# A helical minibinder against a helix-turn-helix regulator

The starting design is a 92-residue, three-helix minibinder set against a helix-turn-helix transcriptional regulator from Methanobrevibacter sp. All structures and binding outcomes here are computed, not measured.

Target sequence: MNDEITSTMEELNFLFRKKWTICVLTDLHLGSKHFQDFNNNLPEISTKVLHQTLNELEEAGLIDKKVIQDKPKTTEYALTEKGRLSKNFIKEYYGYIASISSNSSDEEEILKRIMEL

Starting binder: DDRRRRRRRRRLIDLLFFFTAPLTPFLDFILEQLRAAERNGSLNDDALDRIADAARDRFGRALEGLPDRVRRRYGRLLRGLFDYIAALRRRR

Predicted complex (target, then binder):
Amino acid sequence: MNDEITSTMEELNFLFRKKWTICVLTDLHLGSKHFQDFNNNLPEISTKVLHQTLNELEEAGLIDKKVIQDKPKTTEYALTEKGRLSKNFIKEYYGYIASISSNSSDEEEILKRIMEL
Amino acid sequence: DDRRRRRRRRRLIDLLFFFTAPLTPFLDFILEQLRAAERNGSLNDDALDRIADAARDRFGRALEGLPDRVRRRYGRLLRGLFDYIAALRRRR
Repeated sequence: MNDEITSTMEELNFLFRKKWTICVLTDLHLGSKHFQDFNNNLPEISTKVLHQTLNELEEAGLIDKKVIQDKPKTTEYALTEKGRLSKNFIKEYYGYIASISSNSSDEEEILKRIMEL
Repeated sequence: DDRRRRRRRRRLIDLLFFFTAPLTPFLDFILEQLRAAERNGSLNDDALDRIADAARDRFGRALEGLPDRVRRRYGRLLRGLFDYIAALRRRR
């Protein structure tokens, strides 16, 4: 009971308080699956921070790391069922951000992102 | 083309980060309410509904000076958050 609520609260803190978490999780919803997909799609994230973010998402149970091939070793990141449940919340989060944006160009860009989800 | 796409993504990331910080008191309030209900042994679906209503009221008042569209989107965000929490609880 207590551990269950604590885990949920940690996931909410993780999603809201860390800069890269929502961005990486969003990219997973959009089809990214290899480390370099995230590196190419998320400008200015360092390799160290990306590894840390992916590890934290795995520890939270939102993604799995999966070896698809042994030779050569090919690793994919994928959403767990728990991670997939976050999709609608993420869409509503973007919708809220768009609504408080003071720039219509920013709002249009955010809404285009929602349509991709 | 790829440079344009990267610039748009960087701006989106910056907007998300910029607007996430004001939600911290909102999240802290919800977490405090969830922990209080858990400690009292009263955390159930009715408690979640009450906490959602309290959050809507408390932070909805902070939004009173904003357009109805913004206030409606806040309501949708809150509902989406609590639907997610409920779904996570049912899976355990």

Binder helices 1 and 3 lie across a hydrophobic target surface that includes Met9, Phe89, Tyr93 and Tyr96, while binder arginines pair with acidic residues around it. Below, every changed residue is the binder's, and the partners it touches are the target's. Each design is built on the current lead, initially the starting design.

## Around the target's aromatic helix

The first design has alanine in place of Val70, which touches target Ser99 and Ile100, and tyrosine in place of Leu81, which touches Phe89. Introducing them leaves predicted affinity about unchanged, and neither is kept. Tyr81 adds contacts with target Met9 and Leu12 and hydrogen bonds to Asn13, while Ala70 loses Ile100. Gain and loss may cancel.

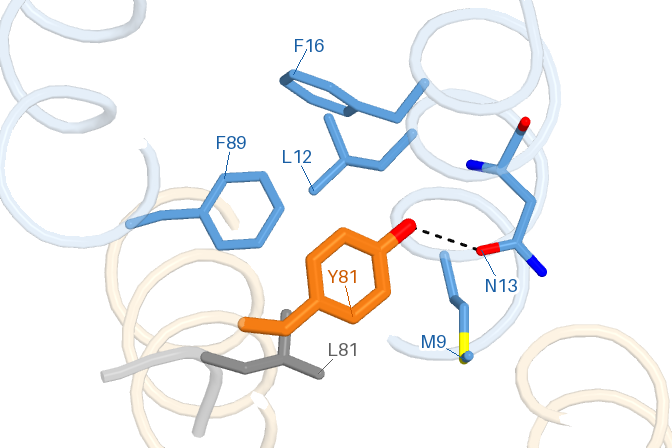
Tyrosine in place of Leu81 near target Asn13 and Phe89, with the old side chain gray, the new one orange and target residues blue. In every panel, a dashed line is a polar contact in that particular model; the text counts only contacts that most of the models share.

Next come valine in place of Phe19, which rests on target Ile97 and Ile100, and alanine in place of both Val70 and Arg89, the latter grazing Glu4. Predicted binding is roughly preserved, and the current lead stands. Val19 meets Tyr93, Ala70 keeps Ser99, and Ala89 meets Glu4 and Ile5, so the smaller side chains seem to trade one contact for another.

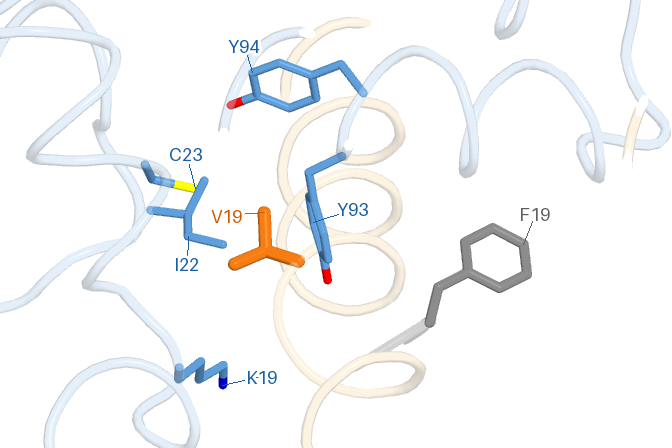
Valine in place of Phe19 near target Tyr93 and Tyr94, with the old binder overlaid on the new pose.

Binder Arg73 forms a salt bridge with target Glu92, and Leu77 lies among Phe89, Tyr93 and Tyr96. With glutamate in place of Arg73 and glutamine in place of Leu77, modelled recognition is far poorer than in the current lead. No reliable pose emerges. Charge repulsion and a polar amide among aromatic rings are both plausible causes.

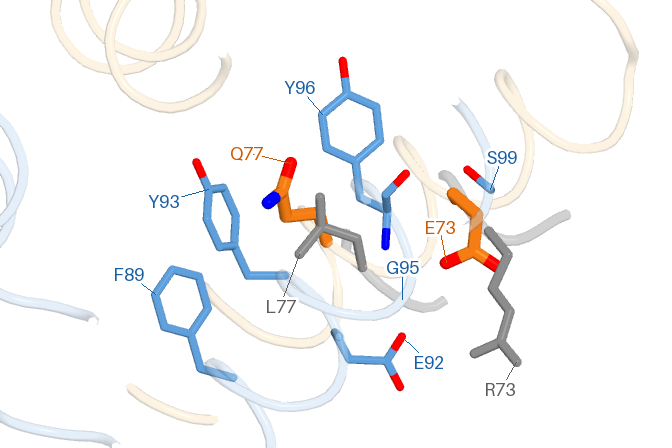
Glutamate in place of Arg73 and glutamine in place of Leu77, with target Phe89, Glu92, Tyr93 and Tyr96.

Binder Leu16 touches target Tyr93 and Tyr94. Valine in place of both Leu16 and Phe19, with tyrosine in place of Leu81, gives a stronger predicted binder, which becomes the current lead. Val16 nestles among target Ile22, Cys23, Tyr94 and Ile97, Val19 meets Tyr93, Tyr96 and Ile97, and Tyr81 reaches Phe16 and hydrogen-bonds to Asn13. The compact valines may let helix 1 seat more snugly, though no change is tested alone.

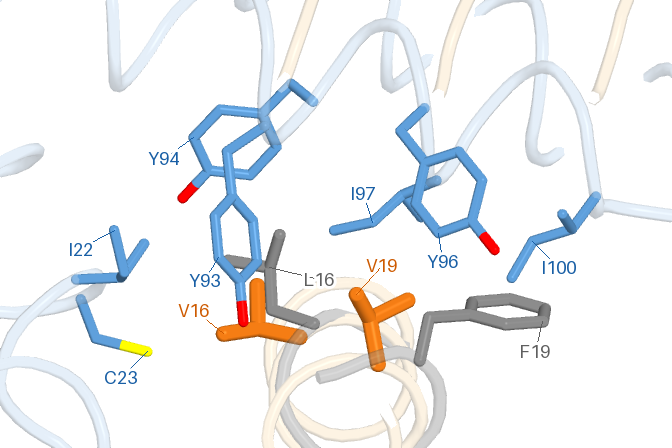
Valine in place of Leu16 and Phe19, among target Ile22, Cys23, Tyr93, Tyr94 and Ile97.

## The target's N-terminal helix and its neighbours

The next design has phenylalanine in place of Leu23, which only brushes target Tyr93, and arginine in place of Glu38, which lies against Asp3 and Thr6. Computed binding is better than that of the current lead, and both changes carry forward. Phe23 contacts Phe89 and Tyr93, and Arg38 forms a salt bridge with Asp3. Fuller packing, relief of charge repulsion, or both could account for the gain.

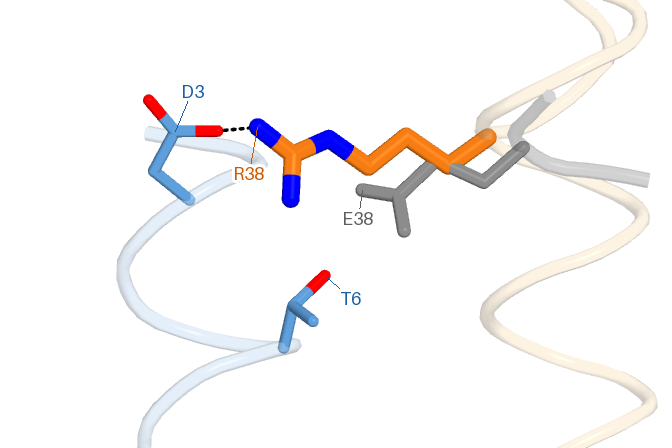
Arginine in place of Glu38, beside target Asp3 and Thr6.

Now take serine in place of Leu34, which touches target Ile5, Thr6 and Met9, and phenylalanine in place of Tyr74, which touches Tyr96. Predicted binding surpasses that of the current lead, so this design takes over. Ser34 hydrogen-bonds to the side chain and backbone of Thr6, Phe74 keeps Tyr96, and binder Ile51 reaches Met9. A small hydroxyl side chain may allow a closer approach, although Phe74 could also contribute.

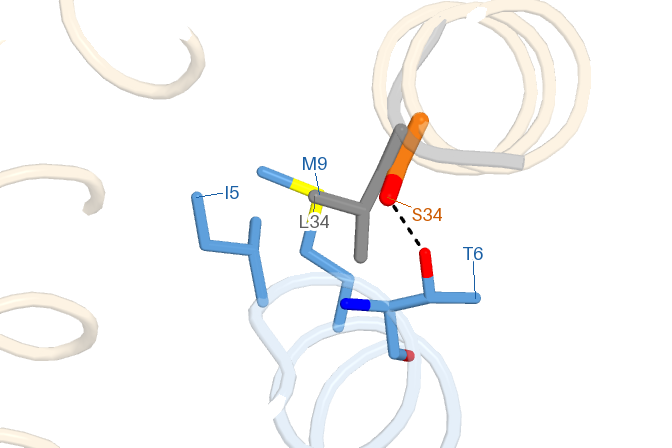
Serine in place of Leu34, beside target Ile5, Thr6 and Met9.

Methionine in place of Ser34, the partner of target Thr6, is paired with alanine in place of Arg89, now against Ile5. Introducing them decreases predicted affinity. Met34 touches Ile5 and Thr6, and Ala89 touches Glu4 and Ile5, but the hydrogen bonds to Thr6 vanish. The added packing probably fails to repay that loss.

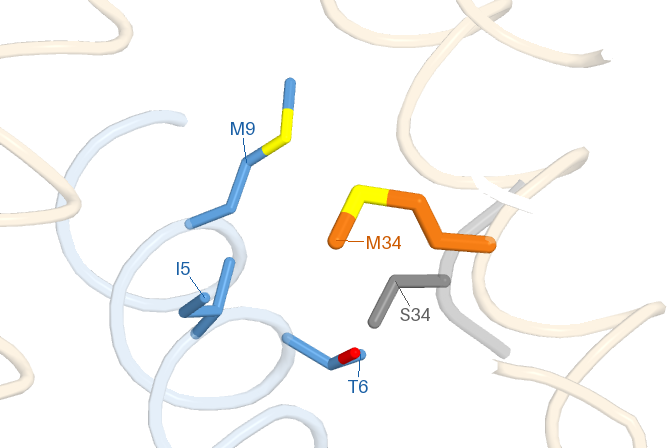
Methionine in place of Ser34, beside target Ile5, Thr6 and Met9.

Another design has serine in place of Thr24, which touches target Arg17, valine in place of Ile85, which touches Thr8 and Met9, and alanine in place of Arg89. Modelled binding is diminished. Val85 gains Ile5 and Ala89 gains Glu4, but Ser24 scarcely reaches Arg17, and binder Ile51 leaves Met9. The trimmed surface may fit more loosely.

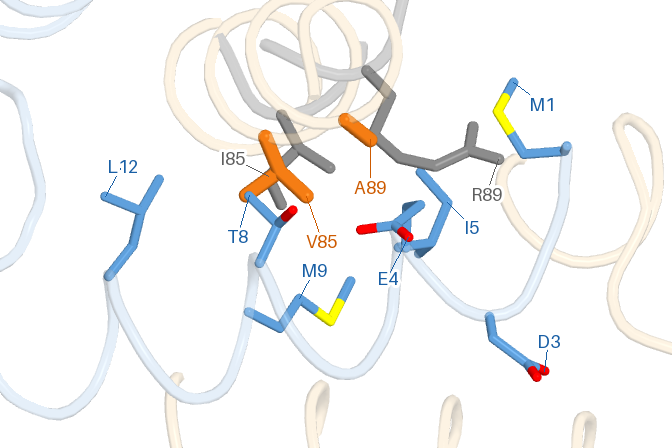
Valine in place of Ile85 and alanine in place of Arg89, near target Glu4, Ile5, Thr8 and Met9.

## The hydrophobic centre and its rim

Binder Val16 sits in its nonpolar pocket, Leu77 on the target's aromatic rings, and Leu88 against target Thr8, Leu12 and Lys82. Arginine in place of Val16, histidine in place of Leu77 and phenylalanine in place of Leu88 leave a far weaker predicted binder. The pose shifts, Arg16 finds no stable partner, and His77 loses Phe89 and Glu92, although Phe88 adds Glu11 and Leu62. A long, charged side chain probably cannot use valine's pocket.

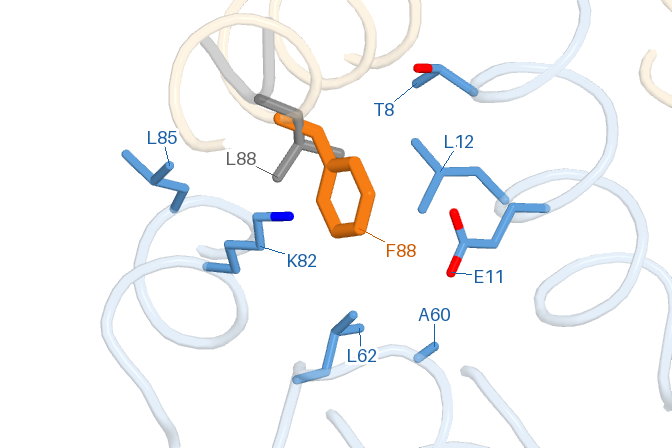
Phenylalanine in place of Leu88, among target Thr8, Glu11, Leu12, Leu62 and Lys82.

Consider glutamate in place of Arg8, which pairs with target Glu109, arginine in place of binder Leu12, which touches Tyr94, Ile110 and Arg113, and serine in place of Ala47, which has no steady partner. Expected binding is on par with that of the current lead, which stays. None of the new residues holds the target, while binder Arg38 and Arg92 gain salt bridges to Glu10 and Glu4. These may compensate, but the contacts do not fully explain the tolerance.

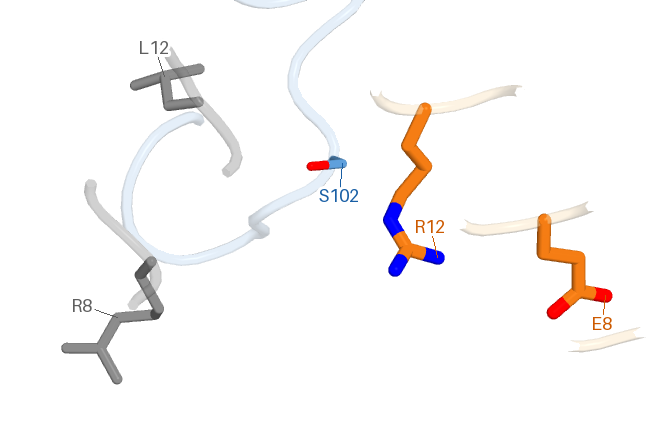
Arginine in place of Leu12 and glutamate in place of Arg8, with target Ser102 and the old binder overlaid on the new pose.

With phenylalanine in place of Leu43, a loop residue on target Ile5, and methionine in place of Phe74, on Tyr96, predicted binding trails that of the current lead. Phe43 adds a backbone hydrogen bond to Asn2 and Met74 keeps Tyr96, but binder Ser34 and Ile51 lose packing against Thr6 and Met9. The bulkier loop may disturb that region, or Tyr96 may prefer an aromatic partner.

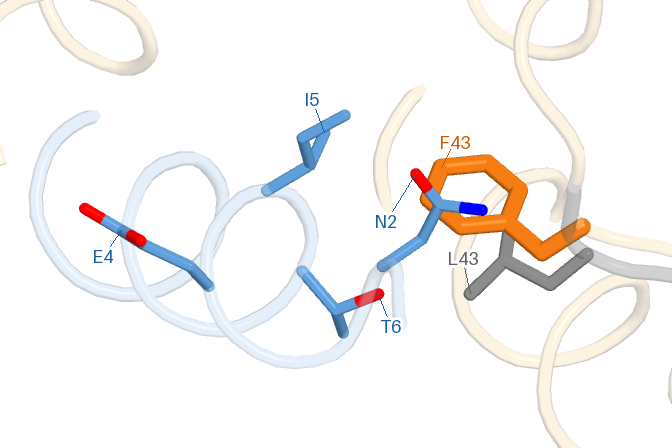
Phenylalanine in place of Leu43, near target Asn2, Ile5 and Thr6.

Binder Val70 now touches target Tyr96, Ser99 and Ile100, while Ile85 covers Thr8 and Met9. Introducing alanine in place of both lowers computed affinity. Ala70 keeps only Ser99, and Ala85 hardly reaches the target. Since Ala70 appears in two earlier neutral designs, lost packing at position 85 is the likelier cause.

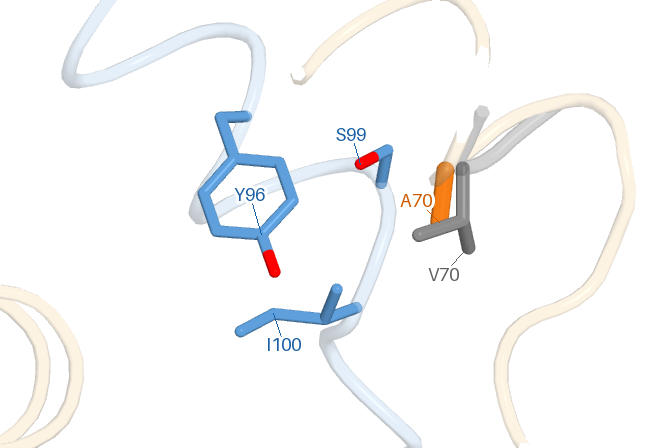
Alanine in place of Val70, beside target Tyr96, Ser99 and Ile100.

## Around target Asn13 and Arg17

Binder Leu27 lies on target Phe16 and Arg17, its backbone hydrogen-bonded to Asn13, and Ser34 holds Thr6. With aspartate in place of Leu27 and tyrosine in place of Ser34, predicted binding is greatly diminished. The binder shifts, Asp27 makes only glancing contact, and Tyr34 moves onto Met9. Charge at a nonpolar contact and bulk at a tight one may both interfere.

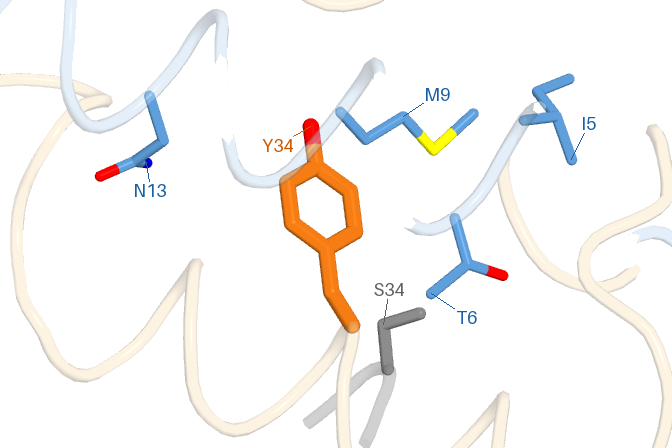
Tyrosine in place of Ser34, near target Thr6 and Met9.

Next are arginine in place of Leu31, which touches target Met9, Glu10 and Asn13, and aspartate in place of Arg91, which lacks a steady contact. Modelled recognition is poorer than in the current lead. Asp91 touches Leu85, and Arg31 hydrogen-bonds to Asn13 but leaves Met9 and approaches target Arg17. Repulsion and lost packing probably outweigh the new bond.

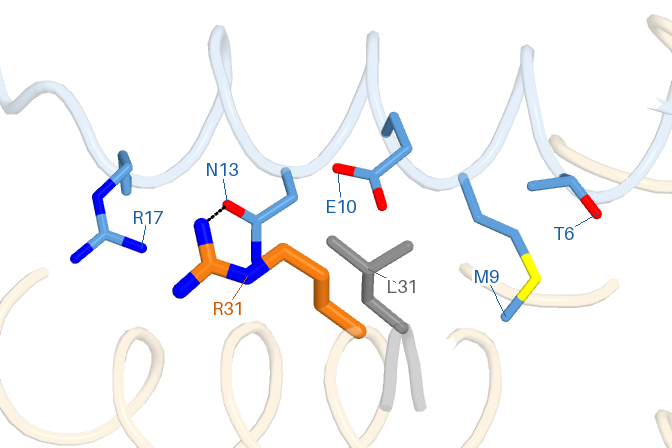
Arginine in place of Leu31, near target Met9, Glu10, Asn13 and Arg17.

Binder Thr20 touches target Arg17 and Lys19 and hydrogen-bonds to Tyr93. Valine in place of both Thr20 and Ile85, the neighbour of Thr8 and Met9, makes a weaker predicted binder. Val20 keeps the packing but loses the bonds to Tyr93, and Val85 loses Thr8. Valine resembles threonine in shape, suggesting that the hydroxyl matters, though Val85 may share the blame.

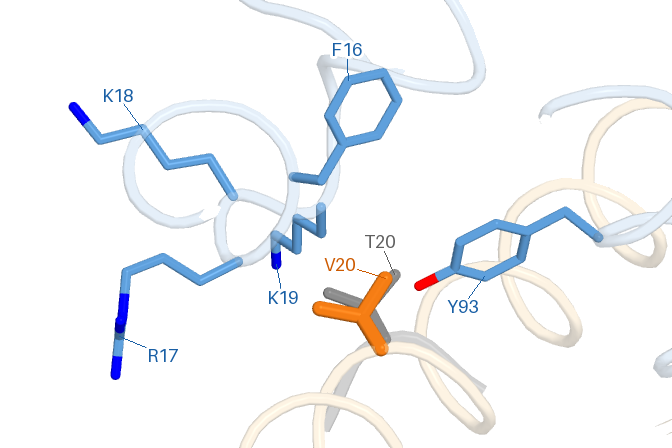
Valine in place of Thr20, near target Arg17, Lys19 and Tyr93.

Binder Asp28 bonds to target Asn13 and Arg17, Arg35 pairs with Glu10, and Tyr81 touches target Leu12 and Phe89. With tyrosine in place of Asp28 and methionine in place of both Arg35 and Tyr81, computed binding falls far behind that of the current lead. Met81 retains the packing and adds Phe16, whereas Tyr28 and Met35 make no lasting contact. The two lost salt bridges are the likely cost.

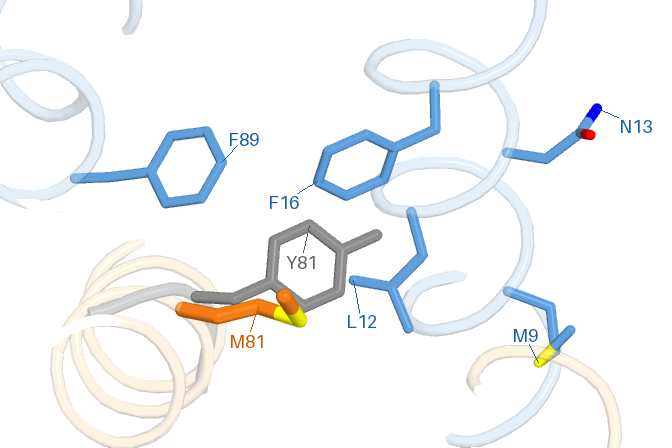
Methionine in place of Tyr81, near target Leu12, Phe16 and Phe89.

## The end of binder helix 3

Binder Phe17 touches target Lys19 and Trp20. Binder Tyr84 spans target Leu12, Phe16, Leu85, Ser86 and Phe89 and hydrogen-bonds to the Lys82 backbone. Introducing tyrosine in place of Phe17 and glutamate in place of Tyr84 sharply decreases predicted affinity. Tyr17 loses Trp20, and Glu84 bonds to the Ser86 backbone but loses Phe16 and Leu85. A carboxylate probably suits this largely nonpolar site poorly.

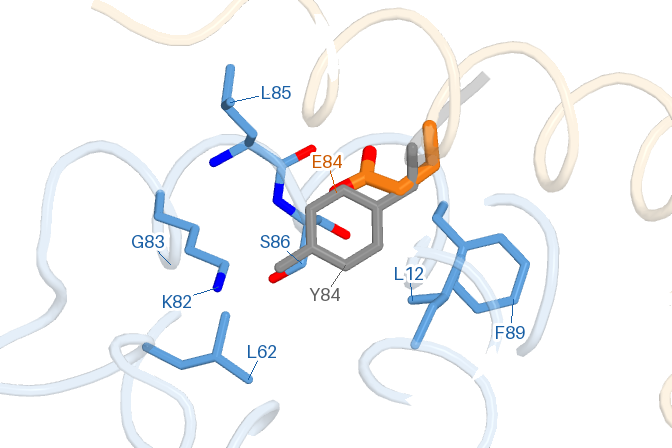
Glutamate in place of Tyr84, among target Leu12, Leu85, Ser86 and Phe89.

Lysine in place of Leu48, which touches target Ile5, comes with alanine in place of Tyr84 and valine in place of Leu88, both of which contact target Leu12 and Lys82. Predicted binding is much diminished. Lys48 and Ala84 only skim the target, and Val88 keeps just Thr8. Removing the tyrosine ring likely leaves a cavity, though the other changes also shed contacts.

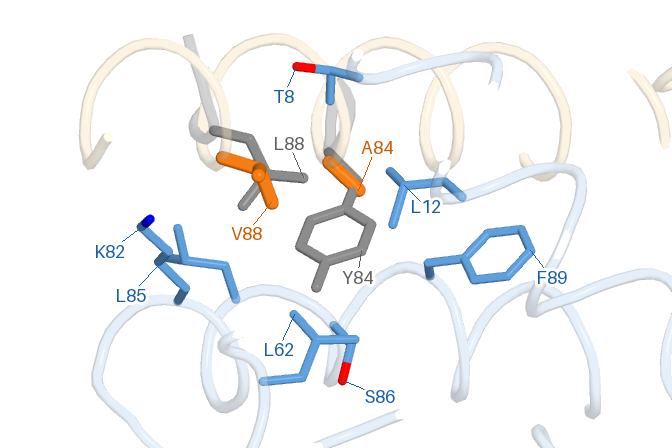
Alanine in place of Tyr84 and valine in place of Leu88, near target Thr8, Leu12, Lys82 and Phe89.

## The whole interface

The best design is the sixth, predicted to bind far better than the start. It carries Val16, Val19, Phe23, Ser34, Arg38, Phe74 and Tyr81.

Final binder: DDRRRRRRRRRLIDLVFFVTAPFTPFLDFILEQSRAARRNGSLNDDALDRIADAARDRFGRALEGLPDRVRRRFGRLLRGYFDYIAALRRRR

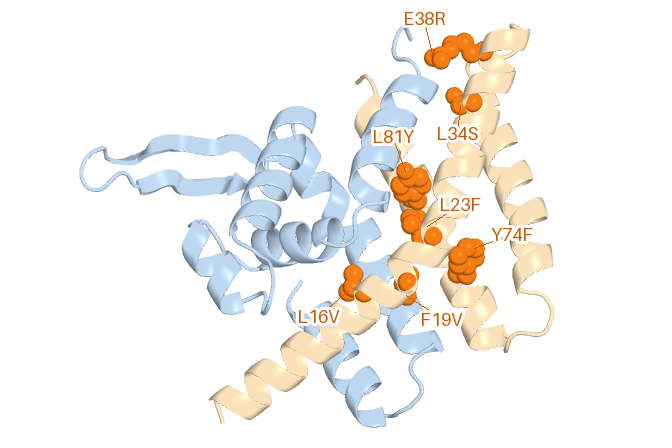
The final complex, with the target pale blue, the binder pale orange and side chains that differ from the start as orange spheres.

Because the changes come in groups, preferences at single positions are inferences. The predictions favor a hydrophobic binder face fitted to the target's aromatic helix: compact valines at 16 and 19, leucine at 77, and rings at 23, 74, 81 and especially 84. Along the target's N-terminal helix, they favor full-sized aliphatic side chains at binder positions 27, 31, 85 and 88.

They also favor matched polar groups: binder Thr20 with target Tyr93, a small Ser34 with Thr6, Asp28 with Asn13 and Arg17, Arg35 with Glu10, and Arg73 with Glu92. Binder positions 8, 12 and 70 appear more forgiving. The predictions argue against charged or polar side chains at 16, 27, 31 and 77, bulk at 34, shortening at 85, and losing the ring at 84.